Student: What is the target, and where does the binder sit?

Tutor: It is a ribosomal-protein-alanine N-acetyltransferase from Edaphobacter. A 63-residue minibinder lays a helix, a loop and a strand against a site built from target helices, strands and loops, where aromatic side chains mix with charged ones. All structures and outcomes here are computed, not measured, and real binding may differ.

Student: The target sequence is: MTREGIRYRSYGWRDLEGMVELDAACFSAPFRFSRAAMRRFAEARNAWVIVAEEESELAGFCIVHCEKTVGGEIGYVVTIDVAERWRGNGIGEKMLSQGEAWVRSWNGTGMMLHVFAQNVGAVRLYERMSYSRVGVQRSFYGSGLDAVMYWKELGPGKPR

The starting binder is: MKYNYEFPDFDFEAFEDEDGKFVMKAFLDGELVFEKEAEFVPDNFRELEYLSLKFYTDLLEHL

In silico complex, binder last:
């Protein structure tokens, strides 16, 4: 599936604690998911969750929800986390690409997400993957702390 | 917690009320046009991001 020992697989309940720990390493306190929040998103009926690992060590994970919107069903990217020592190896891109494929399997029309404007690494990932900025929610997190909304159209949907 | 934010054409308020419910409201030209209780009380900014998507979608369907 991937080069040199990185394996991509579906989420299992035993991954939860490792995901909480990785998320705490990836995000500062105001953005950090609690265990309860992580479980809620990862185990929701409309969730798709992929885990990247090397030799049983968690390298990353991604959570996408299929959500109904006025324009049709979409994939909302809840989070993409990549452990620091594994960054720069295409893991985030691989997980996001597989999430896009999952959304296409439901005839989803696109992918949407919020990202903290100052999260330069995530911004670069999404733009390299052909996501476009479609809005800025100014001071969303408090004074001067903006959220950027990204969108990627996945192509014409088929009627179900 | 109480959050105030903007999205095209609307101003938003979101806060936990005295009953422990998370309430989201949309204003147009200073006038309340939509409000709804969120699915859960967010305890971090990324949960708020998710809830704001859901709220905005519901608002547009309401209009």
């Amino acid at each position: 599936m991937t080069r040199e020992g990185i394996r991509y697989r579906s989420y299992g309940w035993r991954d939860l604690e490792g995901m909480v720990e990785l998320d705490a390493a990836c995000f500062s306190a105001p953005f950090r998911f609690s265990r309860a929040a992580m479980r809620r998103f990862a185990e929701a009926r409309n969730a798709w969750v992929i885990v990247a690992e090397e030799e049983s060590e968690l390298a990353g994970f991604c959570i996408v929800h299929c959500e109904k919107t006025v324009g049709g069903e979409i994939g909302y990217v809840v989070t993409i986390d990549v452990a620091e020592r594994w960054r720069g190896n295409g893991i985030g891109e691989k997980m996001l690409s597989q999430g896009e494929a999952w959304v296409r399997s439901w005839n989803g029309t696109g992918m949407m997400l919020h990202v903290f404007a100052q999260n330069v690494g995530a911004v670069r990932l999404y733009e390299r993957m052909s996501y476009s900025r479609v809005g800025v929610q100014r001071s969303f997190y408090g004074s001067g702390l903006d959220a950027v909304m990204y969108w990627k159209e996945l192509g014409p949907g088929k009627p179900r | 917690m109480k959050y105030n934010y903007e999205f095209p054409d609307f101003d938003f308020e979101a806060f936990e009320d005295e009953d422990g419910k998370f309430v989201m409201k949309a204003f147009l030209d200073g006038e309340l046009v939509f409000e709804k209780e969120a699915e859960f009380v967010p305890d971090n900014f990324r949960e708020l991001e998710y809830l704001s998507l859901k709220f905005y979608t519901d608002l547009l369907e309401h209009l």

Each candidate carries binder mutations made on the incumbent, the best design so far. Rank Leu48Val against the start: which binds more strongly?

Tutor: Neither; they are predicted to be equivalent. Leucine and the shorter valine both rest against target Phe140 from the binder helix, so the extra carbon seems to add little. The start remains the incumbent.

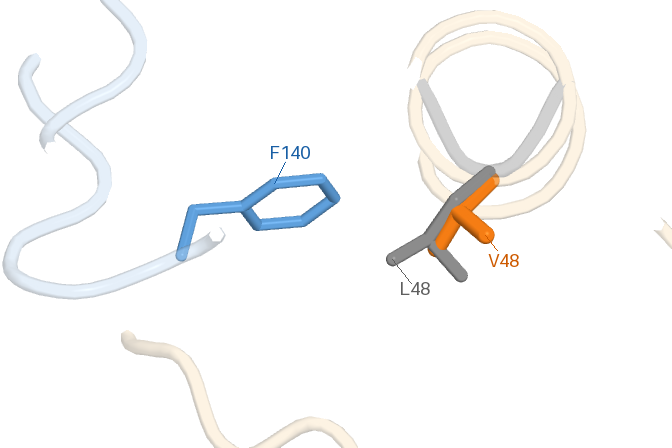
Leu48Val beside target Phe140, with the old side chain gray, the new one orange and target residues blue. The close-ups each come from a single predicted structure, whose polar contacts are dashed; the description keeps to bonds found in a majority of the models.

Student: Is Thr57Asn worth pursuing?

Tutor: Not for binding, which is modelled as about unchanged. One small polar helix residue replaces another against target Thr69. Binder Glu61 picks up target Val70 without evident benefit, and threonine stays.

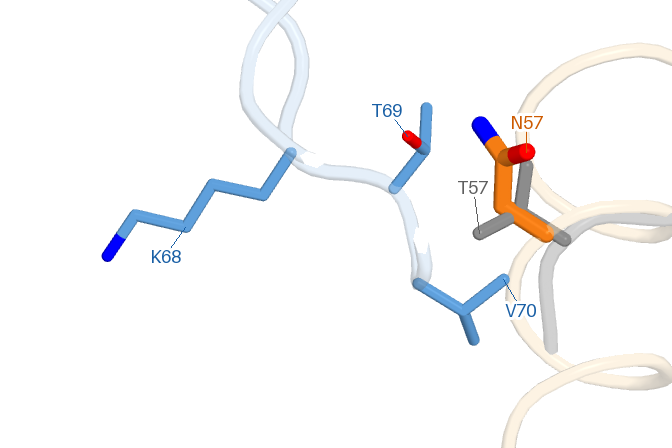
Thr57Asn with target Lys68, Thr69 and Val70.

Student: Before I put Thr57Tyr on the order sheet, does it hurt binding?

Tutor: No, it is predicted to help greatly, and it becomes the incumbent. Tyrosine keeps target Thr69 and reaches target Ile74, plausibly covering nonpolar surface beyond threonine's reach. Binder Leu60 leaves target Val70, but the binder strand gains contacts: its Tyr5 meets target Gln137, its Phe7 meets target Gly135, and its Glu6 forms a backbone hydrogen bond with target Arg138.

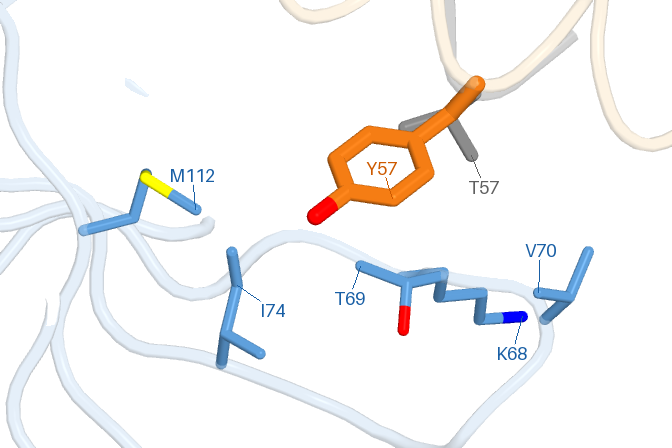
Thr57Tyr with target Thr69, Val70 and Ile74.

Student: If Leu53Phe were the only difference from the incumbent, would binding remain the same?

Tutor: Yes, about the same is expected. In the helix, leucine touches target Tyr76, and phenylalanine adds target Glu67 and Met112. Binder Tyr57 also reaches that methionine. However, binder Ser52 loses its hydrogen bond to target Gln137, which may offset the added packing. The incumbent stands.

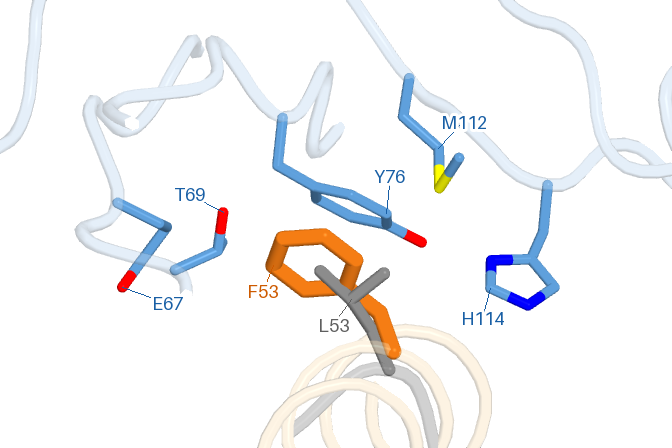
Leu53Phe with target Glu67, Tyr76 and Met112.

Student: Does Tyr50Val bind less or more avidly than the incumbent?

Tutor: Far less avidly in the prediction, so it is dropped. This helix tyrosine lies against target Phe41, Glu67 and Tyr76 and hydrogen bonds to the glutamate. Valine keeps only target Phe41. The binder shifts, and its strand loses the backbone bond to target Arg138, suggesting that the tyrosine helps position the whole binder.

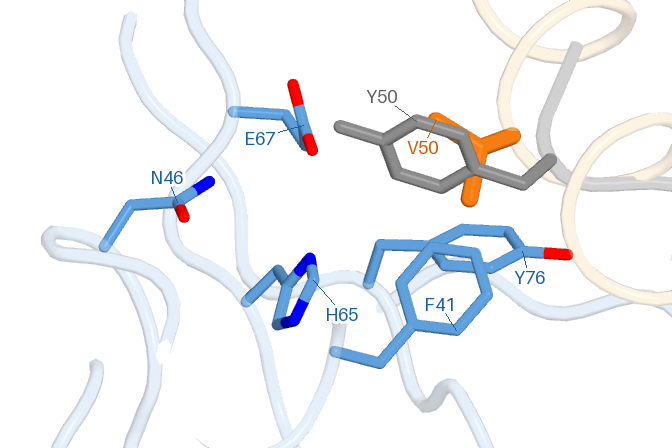
Tyr50Val with target Phe41, His65, Glu67 and Tyr76.

Student: How does Phe7Val + Phe45Val + Ser52His rank against the incumbent?

Tutor: The incumbent is predicted to bind far more strongly, and stays. On the binder strand, Val7 loses the ring's contacts with target Gly135, Val136, Gln137 and Met149. In the binder helix, His52 still touches target Phe140 but lacks serine's hydrogen bonds to target His114 and Gln137. Binder Val45 retains target Pro30, Phe31 and Tyr141. Positions 7 and 52 look the likelier causes, though neither is isolated.

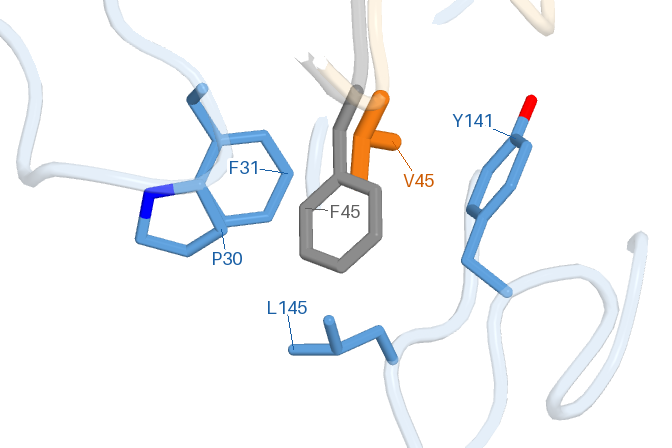
Phe45Val with target Pro30, Phe31 and Tyr141.

Student: Is Lys54Glu worth pursuing for binding?

Tutor: No, its computed binding is far worse. The helix lysine forms a salt bridge with target Glu67, whereas glutamate finds no stable partner and probably repels that acid. The binder strand also loses its bond to target Arg138. The candidate is set aside.

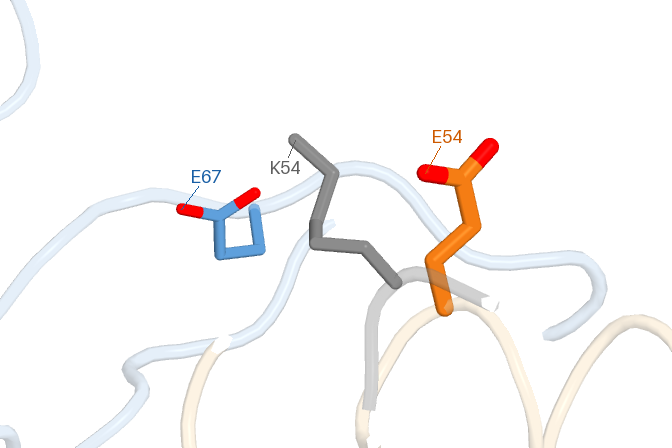
Lys54Glu with target Glu67.

Student: Before I order Tyr50Ile, does it hurt binding?

Tutor: Yes, predicted binding suffers badly, so tyrosine stays. Isoleucine touches target Phe41 and Tyr76 but cannot hydrogen bond to target Glu67, and the binder shifts again. A branched hydrophobic side chain apparently cannot replace a long ring with a polar tip.

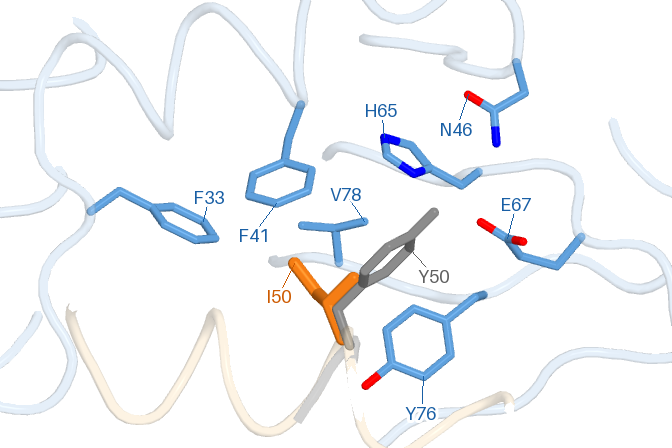
Tyr50Ile with target Phe41, Glu67 and Tyr76.

Student: With Tyr5Trp as the only difference, would binding remain the same?

Tutor: No, it is expected to increase, making this the incumbent. Both rings sit on the binder strand against target Gln137 and Phe140, and binder Ser52 actually loses its hydrogen bond to target His114. The larger indole may cover the same partners more fully, but the contacts alone do not explain the gain.

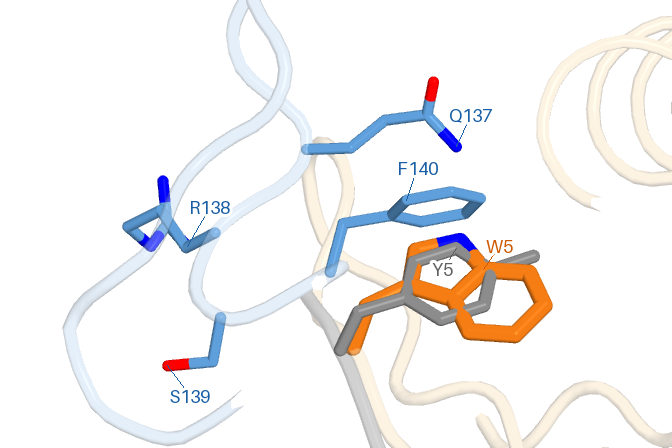
Tyr5Trp with target Gln137, Arg138, Ser139 and Phe140.

Student: Does Asp43Glu bind less or more avidly?

Tutor: About equally, as modelled. Aspartate in this binder loop only grazes target Ser34, while the longer glutamate hydrogen bonds to it. Such a bond may do little more than replace one with water. The incumbent is unchanged.

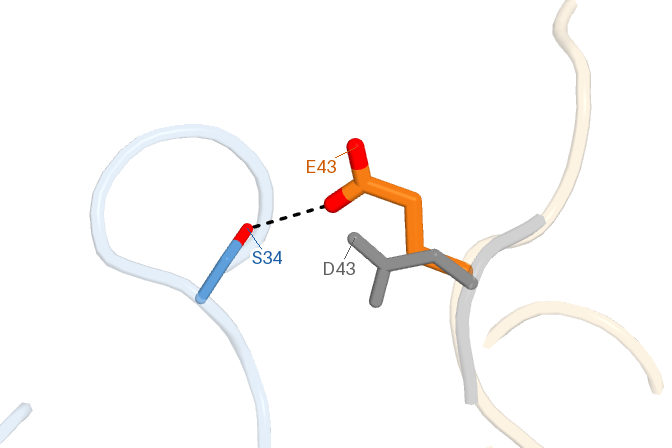
Asp43Glu with target Ser34.

Student: Rank Glu47Leu against the incumbent: which is stronger?

Tutor: The incumbent has the stronger predicted binding and is kept. Leucine preserves the helix's packing against target Phe33, Ala37 and Phe41 but gives up the salt bridge to target Arg40. Binder Tyr50 also loses touch with target His65. Glutamate seems to suit this spot by offering both carbons for packing and a charge for pairing.

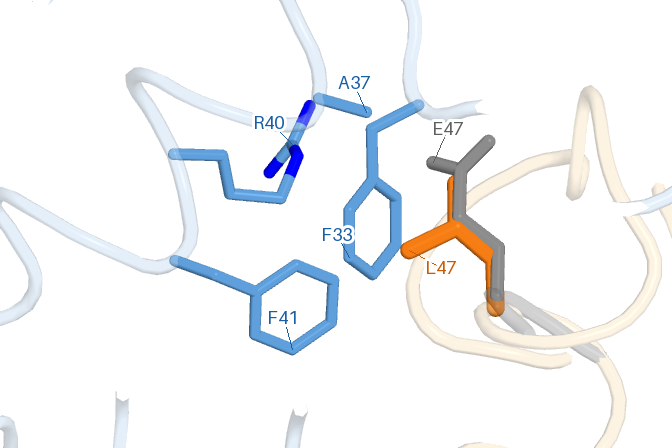
Glu47Leu with target Phe33, Ala37, Arg40 and Phe41.

Student: Is Leu53Phe worth pursuing now that the binder has Trp5?

Tutor: Not for binding; the prediction is again about level, so leucine stays. The ring adds target Glu67 and Met112 as before, and this time binder Ser52 gains a hydrogen bond to target His114. A lost serine bond therefore cannot explain both ties. Extra contacts need not improve a design.

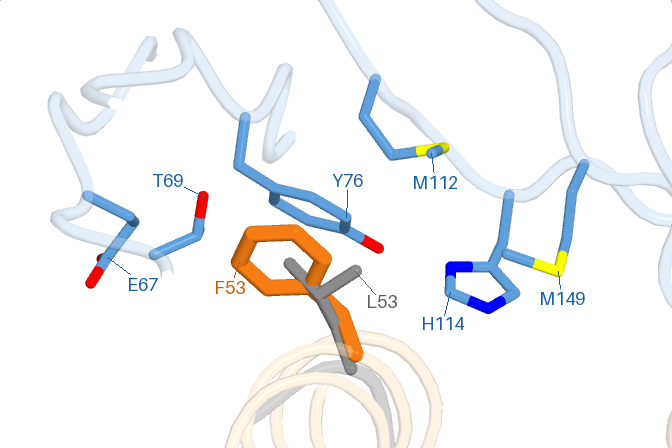
Leu53Phe with target Glu67, Tyr76, Met112 and His114.

Student: Before Tyr50Phe + Leu53Arg + Tyr57Phe goes on the order sheet, does it hurt binding?

Tutor: Yes, modelled binding falls sharply, and none of these helix mutations is kept. Without the hydroxyl, binder Phe50 retains only target Phe41, losing target His65, Glu67 and Tyr76. Binder Arg53 keeps target Tyr76 and forms a salt bridge with target Glu67, while binder Phe57 still touches target Thr69. The earlier replacements make position 50 the natural suspect, but the other mutations may contribute.

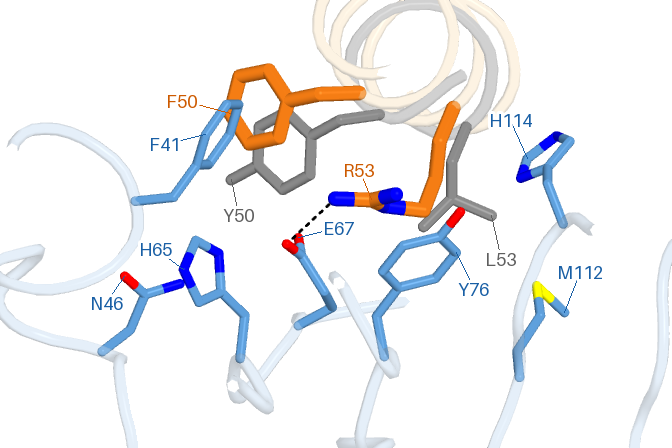
Tyr50Phe + Leu53Arg with target Phe41, His65, Glu67 and Tyr76.

Student: If Glu6Tyr + Phe40Trp + Phe45Ile were the only differences, would binding stay the same?

Tutor: No, it is predicted to drop steeply, so the incumbent holds. Binder Tyr6 loses the backbone bond to target Arg138 and merely brushes target Val136 and Gln137. In the loop, binder Trp40 touches target Phe41 as well as Arg40, but binder Asn44 loses target Phe31 and a hydrogen bond to the backbone of target Arg32. Binder Ile45 keeps phenylalanine's partners. Both strand and loop seem disturbed, and no single mutation can be blamed.

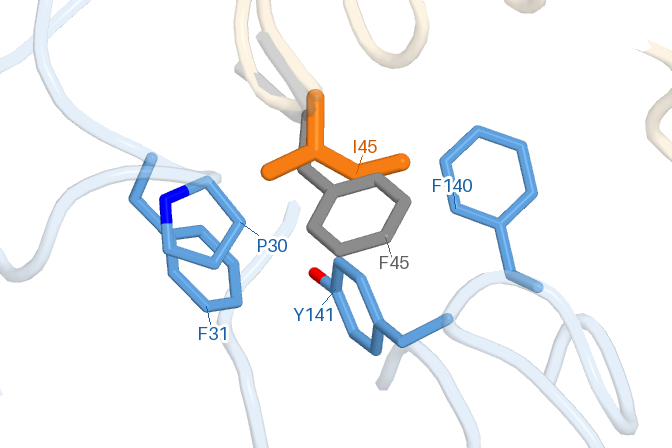
Phe45Ile with target Pro30, Phe31, Phe140 and Tyr141.

Student: Does Asn4Gln + Phe45Ser + Arg46Tyr bind less or more avidly?

Tutor: Far less avidly, by prediction, and it is discarded. In the helix, binder Arg46 forms a salt bridge with target Asp23, lies among target Phe27, Phe31 and Phe33, and hydrogen bonds to target Thr79 and the Phe31 backbone. Tyrosine keeps only Phe33 of these, turning toward target His65 and Glu67 as the binder shifts. Binder Ser45 loses the backbone bond to target Pro30, and binder Gln4 loses marginal strand contacts. Losing the arginine's network is a plausible cause, though it is not tested alone.

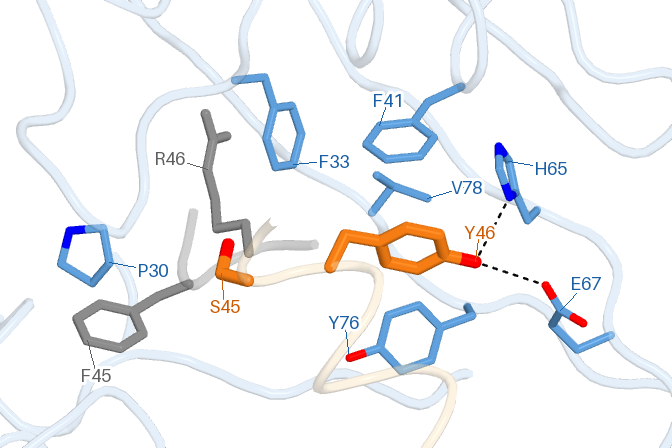
Arg46Tyr + Phe45Ser with target Pro30, Phe33, His65 and Glu67.

Student: Which binds more strongly, Pro8Glu + Leu53Phe + Lys54Leu or the incumbent?

Tutor: The candidate appears stronger in the prediction and becomes the incumbent. Binder loop position 8 has no lasting target contact with either residue. Binder Phe53 extends from target Tyr76 to Glu67, Ile74 and Met112, and binder Ser52 regains its bond to target His114. Binder Leu54 rests against target Glu67 without a salt bridge, so Lys54Glu may have suffered more from repulsion than from losing that bridge. This comparison cannot divide the credit.

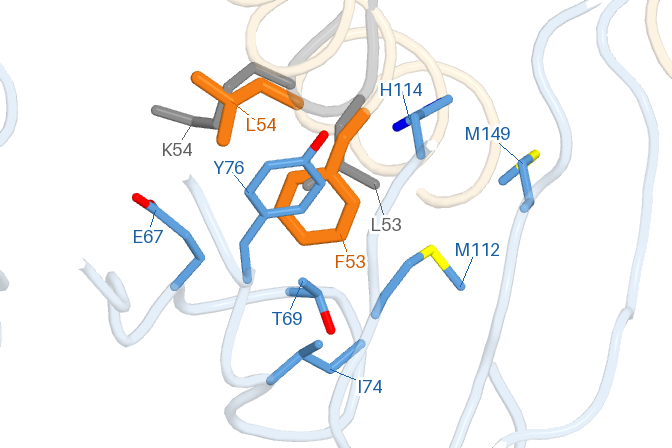
Leu53Phe + Lys54Leu with target Glu67, Ile74, Tyr76 and Met112.

Student: Is Glu6Trp worth pursuing?

Tutor: Not for binding, which is computed to be about the same. Tryptophan keeps the strand's backbone bond to target Arg138 and adds packing against that residue, to no clear advantage. The backbone may matter more here than the side chain. Glutamate stays.

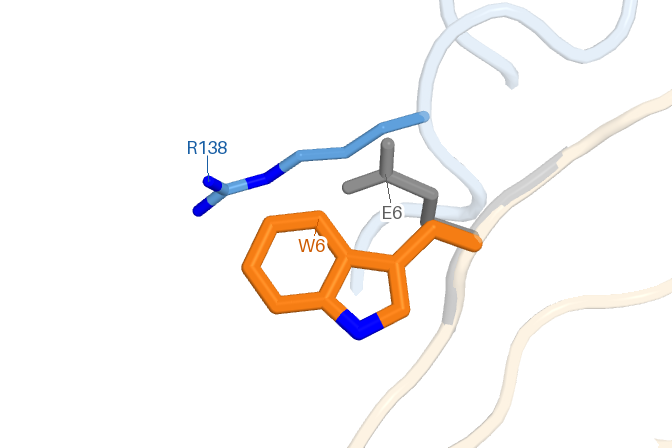
Glu6Trp with target Arg138.

Student: Before I order the reversal Phe53Leu, does it hurt binding?

Tutor: No, it is predicted to be essentially neutral, and the incumbent stands. Leucine keeps target Tyr76 while giving up target Glu67, Ile74 and Met112. This agrees with the earlier ties and suggests that the combined gain comes from Pro8Glu, Lys54Leu or both.

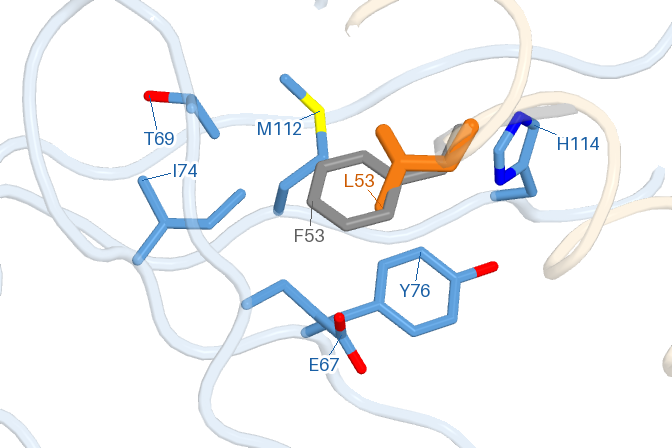
Phe53Leu with target Glu67, Ile74, Tyr76 and Met112.

Student: Which design is best overall?

Tutor: The incumbent carrying Tyr5Trp + Pro8Glu + Leu53Phe + Lys54Leu + Thr57Tyr. It is predicted to bind far better than the start, with a confidently modelled interface.

Its sequence is: MKYNWEFEDFDFEAFEDEDGKFVMKAFLDGELVFEKEAEFVPDNFRELEYLSFLFYYDLLEHL

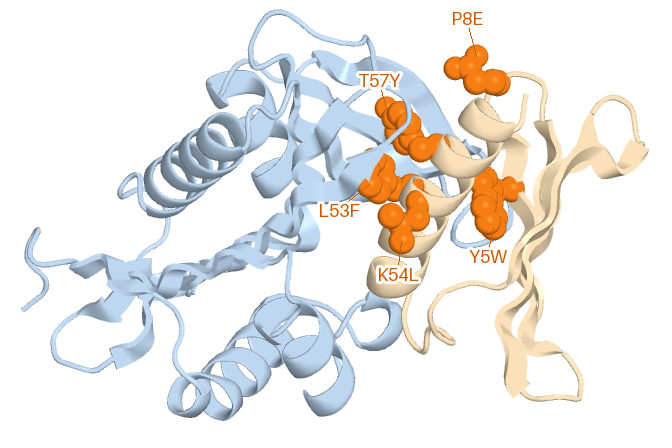
The whole final complex, with the target pale blue, the binder pale orange and side chains that differ from the start as orange spheres.

Student: What does this target want from a binder?

Tutor: The predictions favor a helix with Tyr50 hydrogen bonded to target His65 and Glu67, and Tyr57 reaching target Thr69 and Ile74. They favor binder Glu47 paired with target Arg40, and a strand with Trp5 against target Gln137 and Phe140. Binder Arg46 beside target Asp23, a ring at binder position 7, a small hydrogen bonding residue at 52 and the backbone bond to target Arg138 also look worth preserving, although none is tested in isolation.

The modelled interface tolerates either acid at binder position 43, leucine or valine at 48, leucine or phenylalanine at 53, and glutamate or tryptophan at 6. Position 54 accommodates lysine or, in the combination tried, leucine. The predictions argue against an acid at 54, leucine in place of the charge at 47, and a branched aliphatic side chain in place of tyrosine at 50.